The target was a bacterial integrase catalytic domain-containing protein.

Target sequence: MIPGRVSIDARPASVDRRSRFGHWEADSVEGAKGSGGIGTHVERKSRLLLASKLTDKRADTFNQTTYRLFAQIPGKWKKSLTVDNGKEFSLFKGIEKETGMTVYFADPYSPWQRGTNENTNGLIRHYFPKGINWKTVSDQMLATAVDKLNNRPRKCLGYRTPLEVFSKNLGGALGT

Starting minibinder sequence: EEDYVVYAIIYASKFEKMNKISDGEKFYEEEKAKLEKEKTVESEFALKQLEKIFKLFIKRIKQ

Predicted starting complex, target first:
């Protein structure tokens, strides 16, 4: 049990309904033993994906990747981050301090509480199958896959792309 | 630079603050010229992102 964690049960209902931007789900996606992985962050309303390679499963590695990815995200889009109980999230207070997001932890064995991550991980596995050696995947290969996912029309977005939804809402066109 | 994925976000954030097509065209042309001089795999990826975001900006301003 990670000390000081806030349960997903404390997460406001508006986050649960995906009614506002700025609420992310994070995960780490492993591959072949010792090959590192990727850290993923998916914005719940737009489905916008941020991802970067992780050299290992350490919590400080996950944190540094998160700081770098969110450095360019406007503050209004940095409200909360929901994770599972993996040890890579044990330094979550650093994420809260550096990004301003509130970190929530899903209940053990309740993957439906993070459904955005499960859908996105399935899409990522189309490009990077289970067991992949992440050392064979360049930053360009990852960025290309992420670009394709962020530019794929989604039925749940009325066939708009995650990038279109994100770009249109940076200026506050839809806050609700 | 291992975080290629953020170029679209960087450009979207810069264009979001612009209300005139002329300001956006100036930034686009200056950034395009800079990227074309770099001639790297990274700069080619960034150029693709710049093109996509510029089109979205033009659509927003004209509509």

All structures and binding outcomes described here were predicted computationally rather than measured.

The first candidate carried Glu16→Ala and Phe45→Leu. In the starting design, which served as the template, Glu16 lay against target Leu170 and Gly171, and Phe45 covered target Ala143 and Asp147. The candidate scored below the template and could not be placed reliably on the target. Both side chains became smaller, so lost packing was a plausible cause, although the two effects could not be separated.

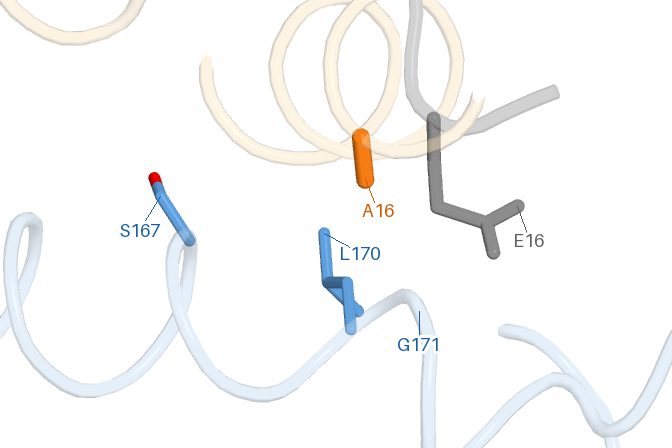
Glu16→Ala near target Ser167, Leu170 and Gly171, with the old side chain in gray, the new one in orange and target residues in blue. Dashes in these pictures mark polar contacts in a single prediction; the discussion ignores those that don't recur across predictions.

Ala8→Ile was paired with Glu16→His. Ala8 only grazed target Leu163, while Glu16 rested on target Leu170 and Gly171. The ranking was essentially unchanged, and the template was kept. Ile8 lightly brushed target Leu48, Asn150 and Leu163. His16 packed against Leu170 and hydrogen-bonded to its backbone, and binder Ser13 gained a hydrogen bond to the backbone of target Gln72. These bonds may have done little more than replace bonds to water.

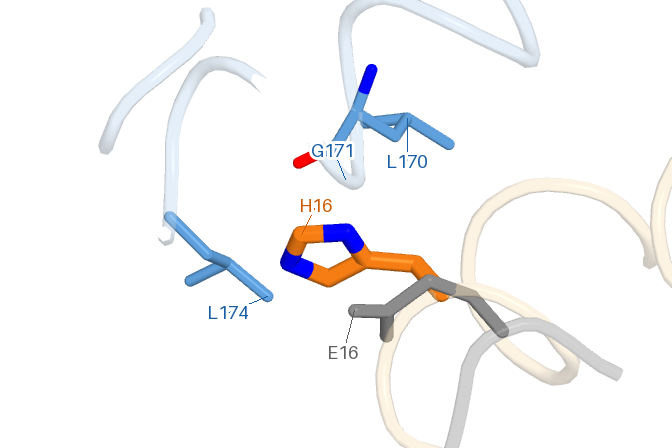
Glu16→His beside target Leu170, Gly171 and Leu174.

Next came Glu2→Arg with Lys48→Pro. Glu2, in the binder's N-terminal loop, formed a salt bridge with target Arg68 but also lay near the like-charged target Asp139. Lys48, in its third helix, had no persistent target contact. This candidate ranked lower, and its binding mode was uncertain. Proline may have distorted the helix, or the new arginine may have been repelled by Arg68.

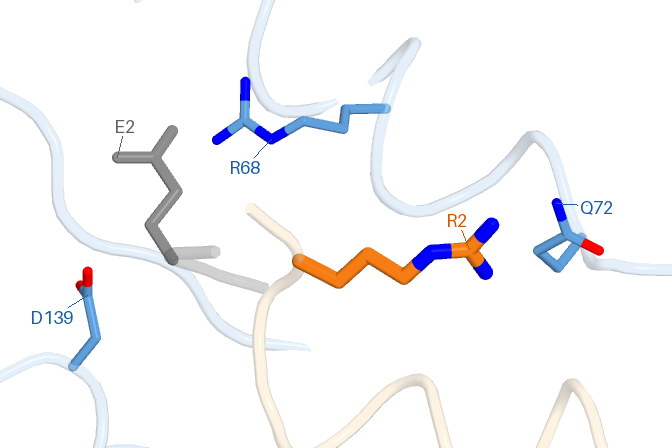
Glu2→Arg, with the variant superposed on the template's pose, near target Arg68, Gln72 and Asp139.

Ala12→Pro altered a residue of the binder's first helix that lightly touched target Phe166, Ser167 and Leu170. The candidate scored far below the template, with no dependable placement. Proline lacks the amide hydrogen needed for helical hydrogen bonding, and it probably disrupted the helix where it faced the target.

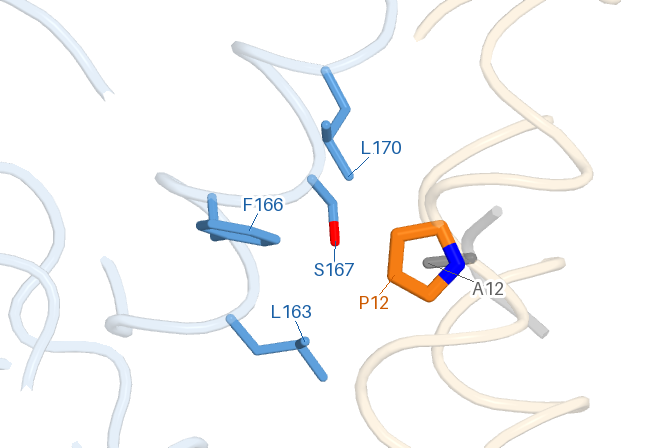
Ala12→Pro beside target Leu163, Phe166, Ser167 and Leu170.

Val6→Arg replaced a first-helix side chain that packed against target Leu69. It ranked lower, and the model did not settle on a complex. A long, charged residue was probably a poor partner for the leucine, particularly with the positive charge of target Arg68 next to it.

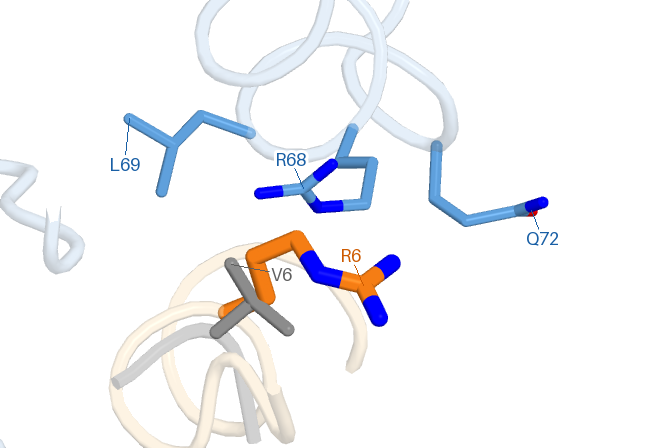
Val6→Arg near target Arg68, Leu69 and Gln72.

Glu42→Lys reversed a charge in the third helix, at a position with no lasting target contact. The candidate scored above the template and replaced it. Lys42 made no lasting contact either, so direct interactions did not explain the gain. One possibility was reduced long-range repulsion from acidic target residues such as Asp139 and Asp147.

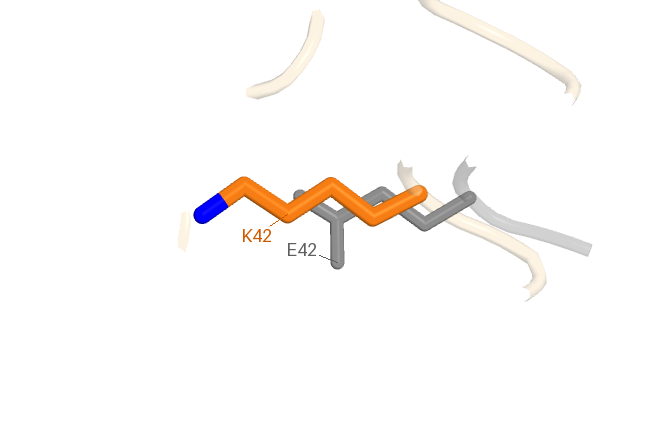
Glu42→Lys, with no target residue close enough to be drawn.

Val5→Ile and Lys52→Arg were then introduced together. In the new template, Val5 packed against target Leu50 and Val146, and Lys52 formed a salt bridge with target Asp147. The pair ranked lower. Ile5 kept the same partners, and Arg52 retained the salt bridge while adding packing on target Asn151. Elsewhere, binder Lys48 paired with Asp147 and binder Ile9 reached target Leu48. However, binder Asp3 and Leu56 lost their packing on target Arg68 and Leu163, respectively, and binder Glu1 approached the like-charged target Asp139. The larger side chains may have shifted the binder into a less favorable fit.

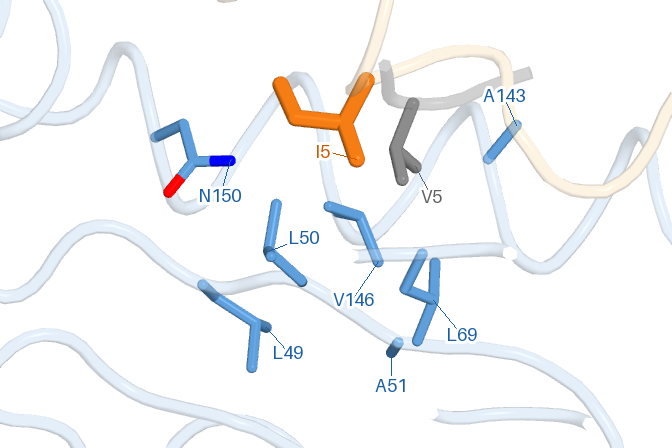
Val5→Ile among target Leu49, Leu50, Ala51, Leu69, Ala143, Val146 and Asn150.

Ile53→Met changed a third-helix residue that sat against target Leu163. The candidate scored level with the template and was not adopted. Met53 preserved that contact. Binder Leu56 lost its own contact with Leu163, while binder Glu2 gained packing and a salt bridge with target Arg68. The site appeared to accept either hydrophobic side chain.

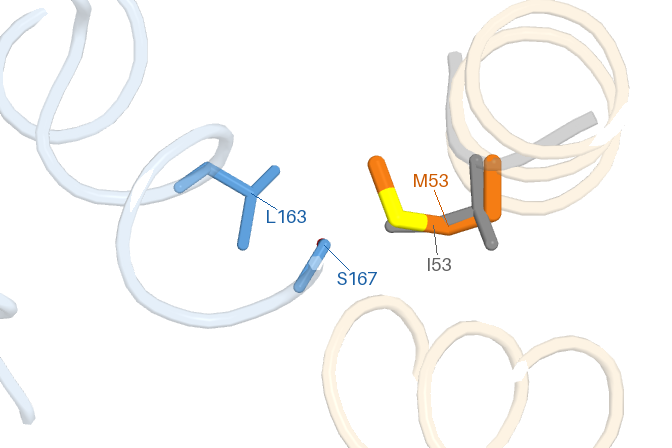
Ile53→Met beside target Leu163 and Ser167.

Another candidate combined Ile9→Leu with Leu56→Tyr. Ile9 was in contact with target Gln72, Ile73 and Phe166, and Leu56 with target Leu163 and Glu164. It scored below the template. Leu9 kept Ile73 and Phe166 but exchanged Gln72 for target Leu48 and Leu50, and Tyr56 extended to target Ser167. Binder Ser13 also gained packing on target Pro74, and binder Glu16 formed a salt bridge with target Lys76. The broader contacts did not account for the decline, which may have reflected a poorer shape match at either position.

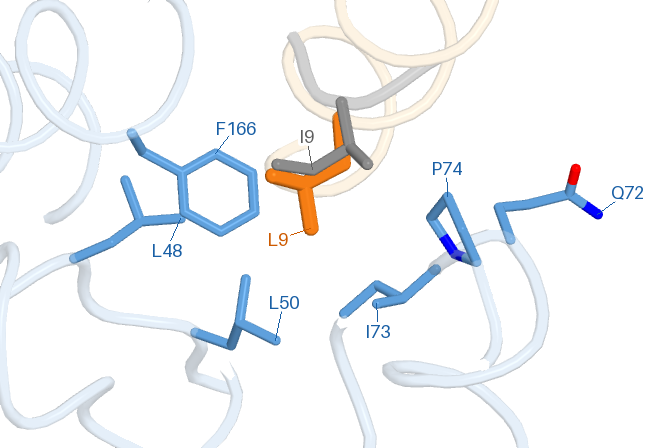
Ile9→Leu among target Leu48, Leu50, Gln72, Ile73, Pro74 and Phe166.

Phe45→Met and Ile53→Thr both lay in the third helix, where Phe45 covered target Ala143 and Asp147 and Ile53 met target Leu163. The candidate ranked far lower, and no trustworthy complex emerged. Methionine lacks the flat face of an aromatic ring, and threonine is smaller and more polar than isoleucine. Either change, or both, could have weakened the packing of this helix.

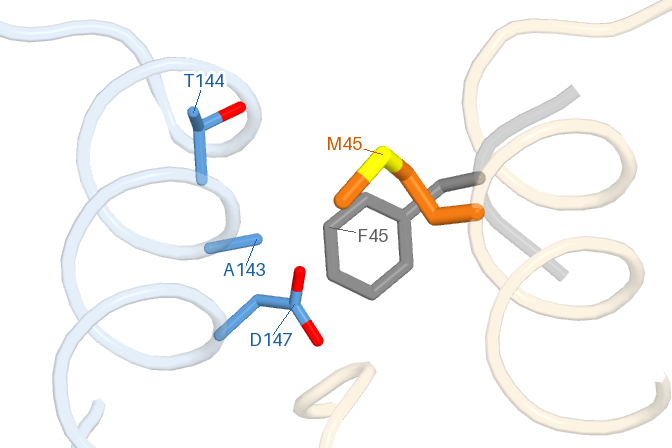
Phe45→Met near target Ala143, Thr144 and Asp147.

Gln49→Ile replaced a third-helix residue that hydrogen-bonded to target Asp147. This single mutation scored far below the template and left the binder's position unresolved. The isoleucine side chain cannot donate a hydrogen bond, and it may have left the carboxylate partly buried without that partner.

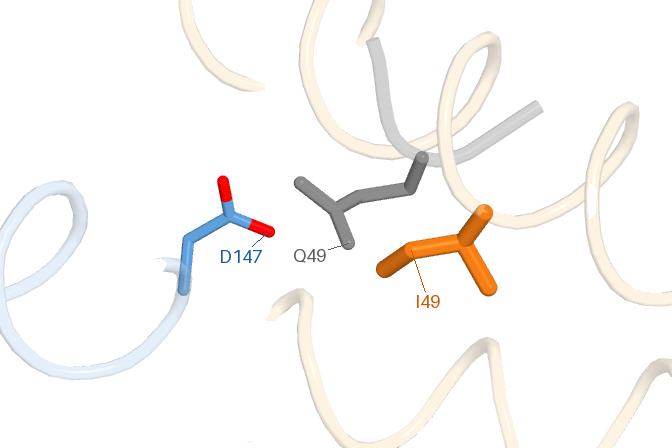
Gln49→Ile beside target Asp147.

Ser13→Ala was tested with Gln49→Thr. Ser13 made only glancing contact with target Pro74 and Leu170, whereas Gln49 supplied the hydrogen bond to target Asp147. The ranking fell far below the template's, again without a reliable pose. Threonine is polar but was probably too short to reach the aspartate as glutamine had. This agreed with the preceding result, although a contribution from Ser13→Ala could not be excluded.

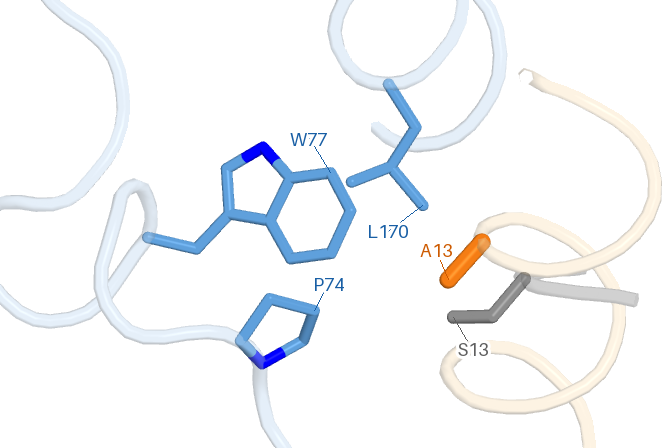
Ser13→Ala near target Pro74, Trp77 and Leu170.

Glu2→Ile and Glu16→Ala were made together. In this template, Glu2 only skimmed target Asp139, and Glu16 lay on target Leu170 and Gly171. The candidate ranked higher and became the template. Ile2 had no stable target contact, Ala16 remained against Leu170, and binder Tyr4 gained packing on Asp139. Removing the negative charges may have eased repulsion near Asp139 and better suited the nonpolar Leu170, but neither mutation could be credited alone. The presence of Ala16 here also suggested that Phe45→Leu had been the more likely liability in the first candidate.

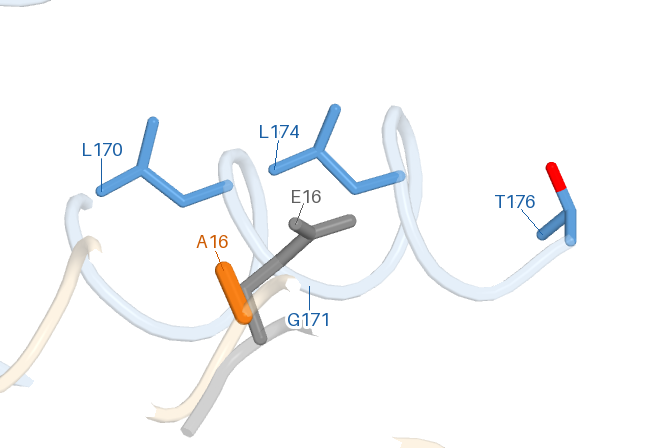
Glu16→Ala near target Leu170, Gly171, Leu174 and Thr176.

Ile10→Asn put a polar residue where the first helix packed against target Gln72. It scored below the template. Asn10 still touched Gln72, but binder Val5 lost contact with target Val146. Isoleucine probably offered a better surface for the aliphatic part of the glutamine, and asparagine's low helix propensity may have added to the cost.

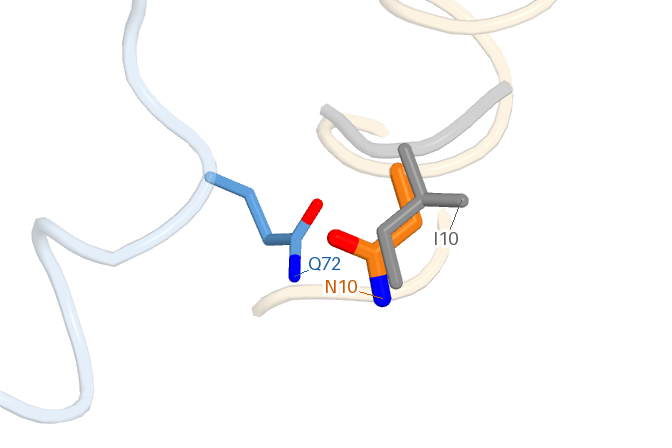
Ile10→Asn beside target Gln72.

Tyr4→Trp and Val5→Ala changed neighboring residues at the start of the first helix. Tyr4 lay across target Asp139, Gln140 and Ala143, and Val5 contacted target Ala143 and Val146. The candidate scored above the template, and both mutations were carried forward. Trp4 kept the tyrosine's partners, Ala5 only brushed target Leu50, Ala51 and Leu69, and binder Ile9 gained packing on Leu50. The larger ring may have covered its site more fully, while the smaller neighbor may have let the helix settle closer. Their contributions were not separated.

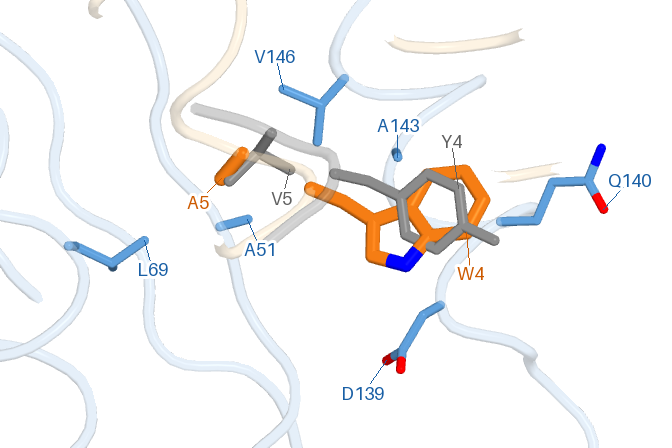
Tyr4→Trp and Val5→Ala among target Ala51, Leu69, Asp139, Gln140, Ala143 and Val146.

Tyr7→Ile and Ile61→Lys affected the first and third helices, at positions that did not consistently touch the target. The candidate ranked about equally with the template, which was retained. Neither new residue engaged the target, and the loss of binder Leu56's contact with target Leu163 had no evident net cost.

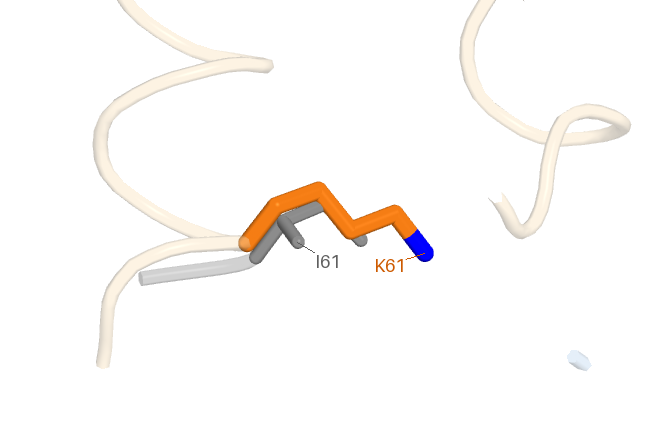
Ile61→Lys, with no target residue near enough to be shown.

Ser43→Ala altered a third-helix residue that also lacked a regular target partner. The result was comparable to the template, and the mutation was not kept. Ala43 likewise stayed clear of the target, so alanine's greater helix propensity apparently mattered little for predicted binding.

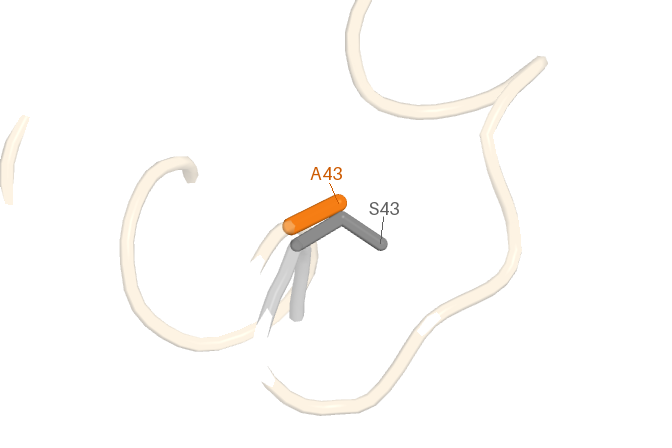
Ser43→Ala, with no target residue in drawing range.

Glu1→Gln and Lys62→Glu lay at opposite ends of the binder, where neither original residue held a target contact. The ranking did not change appreciably, and the template stayed in place. The new residues made no sustained contacts, consistent with termini that contributed little to the interface.

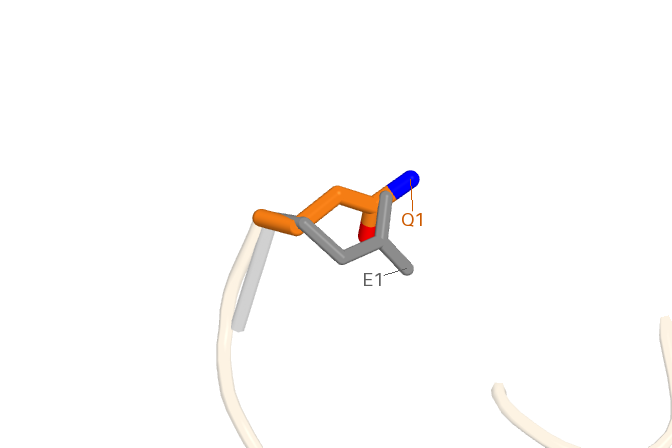
Glu1→Gln, with no target residue close enough to appear.

The best design was the template obtained with Tyr4→Trp and Val5→Ala, which also carried Glu2→Ile, Glu16→Ala and Glu42→Lys. It ranked far higher than the starting design, and its interface was predicted with confidence.

Final minibinder sequence: EIDWAVYAIIYASKFAKMNKISDGEKFYEEEKAKLEKEKTVKSEFALKQLEKIFKLFIKRIKQ

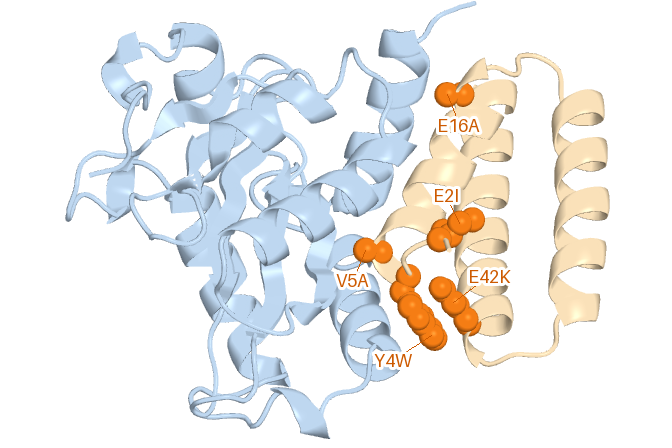
The final complex, with the target in pale blue, the binder in pale orange and the side chains that differ from the start as orange spheres.

Overall, the predictions favored a binder that presented its first and third helices to a largely hydrophobic surface with charged edges. On the first helix, Ile9 packed against target Leu48, Leu50, Ile73 and Phe166, Val6 against Leu69 and Gln72, Ile10 against Gln72, and Ala16 against Leu170. Nonpolar side chains suited these sites. Across target Asp139, Gln140 and Ala143, the preferred combination was the large aromatic Trp4 with a small Ala5 beside it. In the preceding loop, binder Asp3 supplied an acidic partner for target Arg68 and a hydrogen bond to target Ser52.

On the third helix, the predictions favored the aromatic Phe45 over target Ala143 and Asp147, with Val41 against target Gln140. Target Leu163 was covered by binder Leu56 and by a sizeable hydrophobic residue at position 53, either isoleucine or methionine. Target Asp147 appeared to need long polar partners. Binder Lys52 provided a salt bridge, and Gln49 was best retained, although its hydrogen bond was seen in an earlier template and was not among the final design's main contacts. Candidates that replaced the binder's glutamates at position 42, or at 2 and 16 together, with the lysine and nonpolar residues described above also ranked higher.

The predictions disfavored proline within these helices, charged or polar replacements at binder positions 6 and 10, and shorter β-branched residues at position 49. Candidates that gave up the ring of Phe45 also ranked lower, though always with a second mutation present. Additional contacts alone were not a dependable guide to better predicted binding.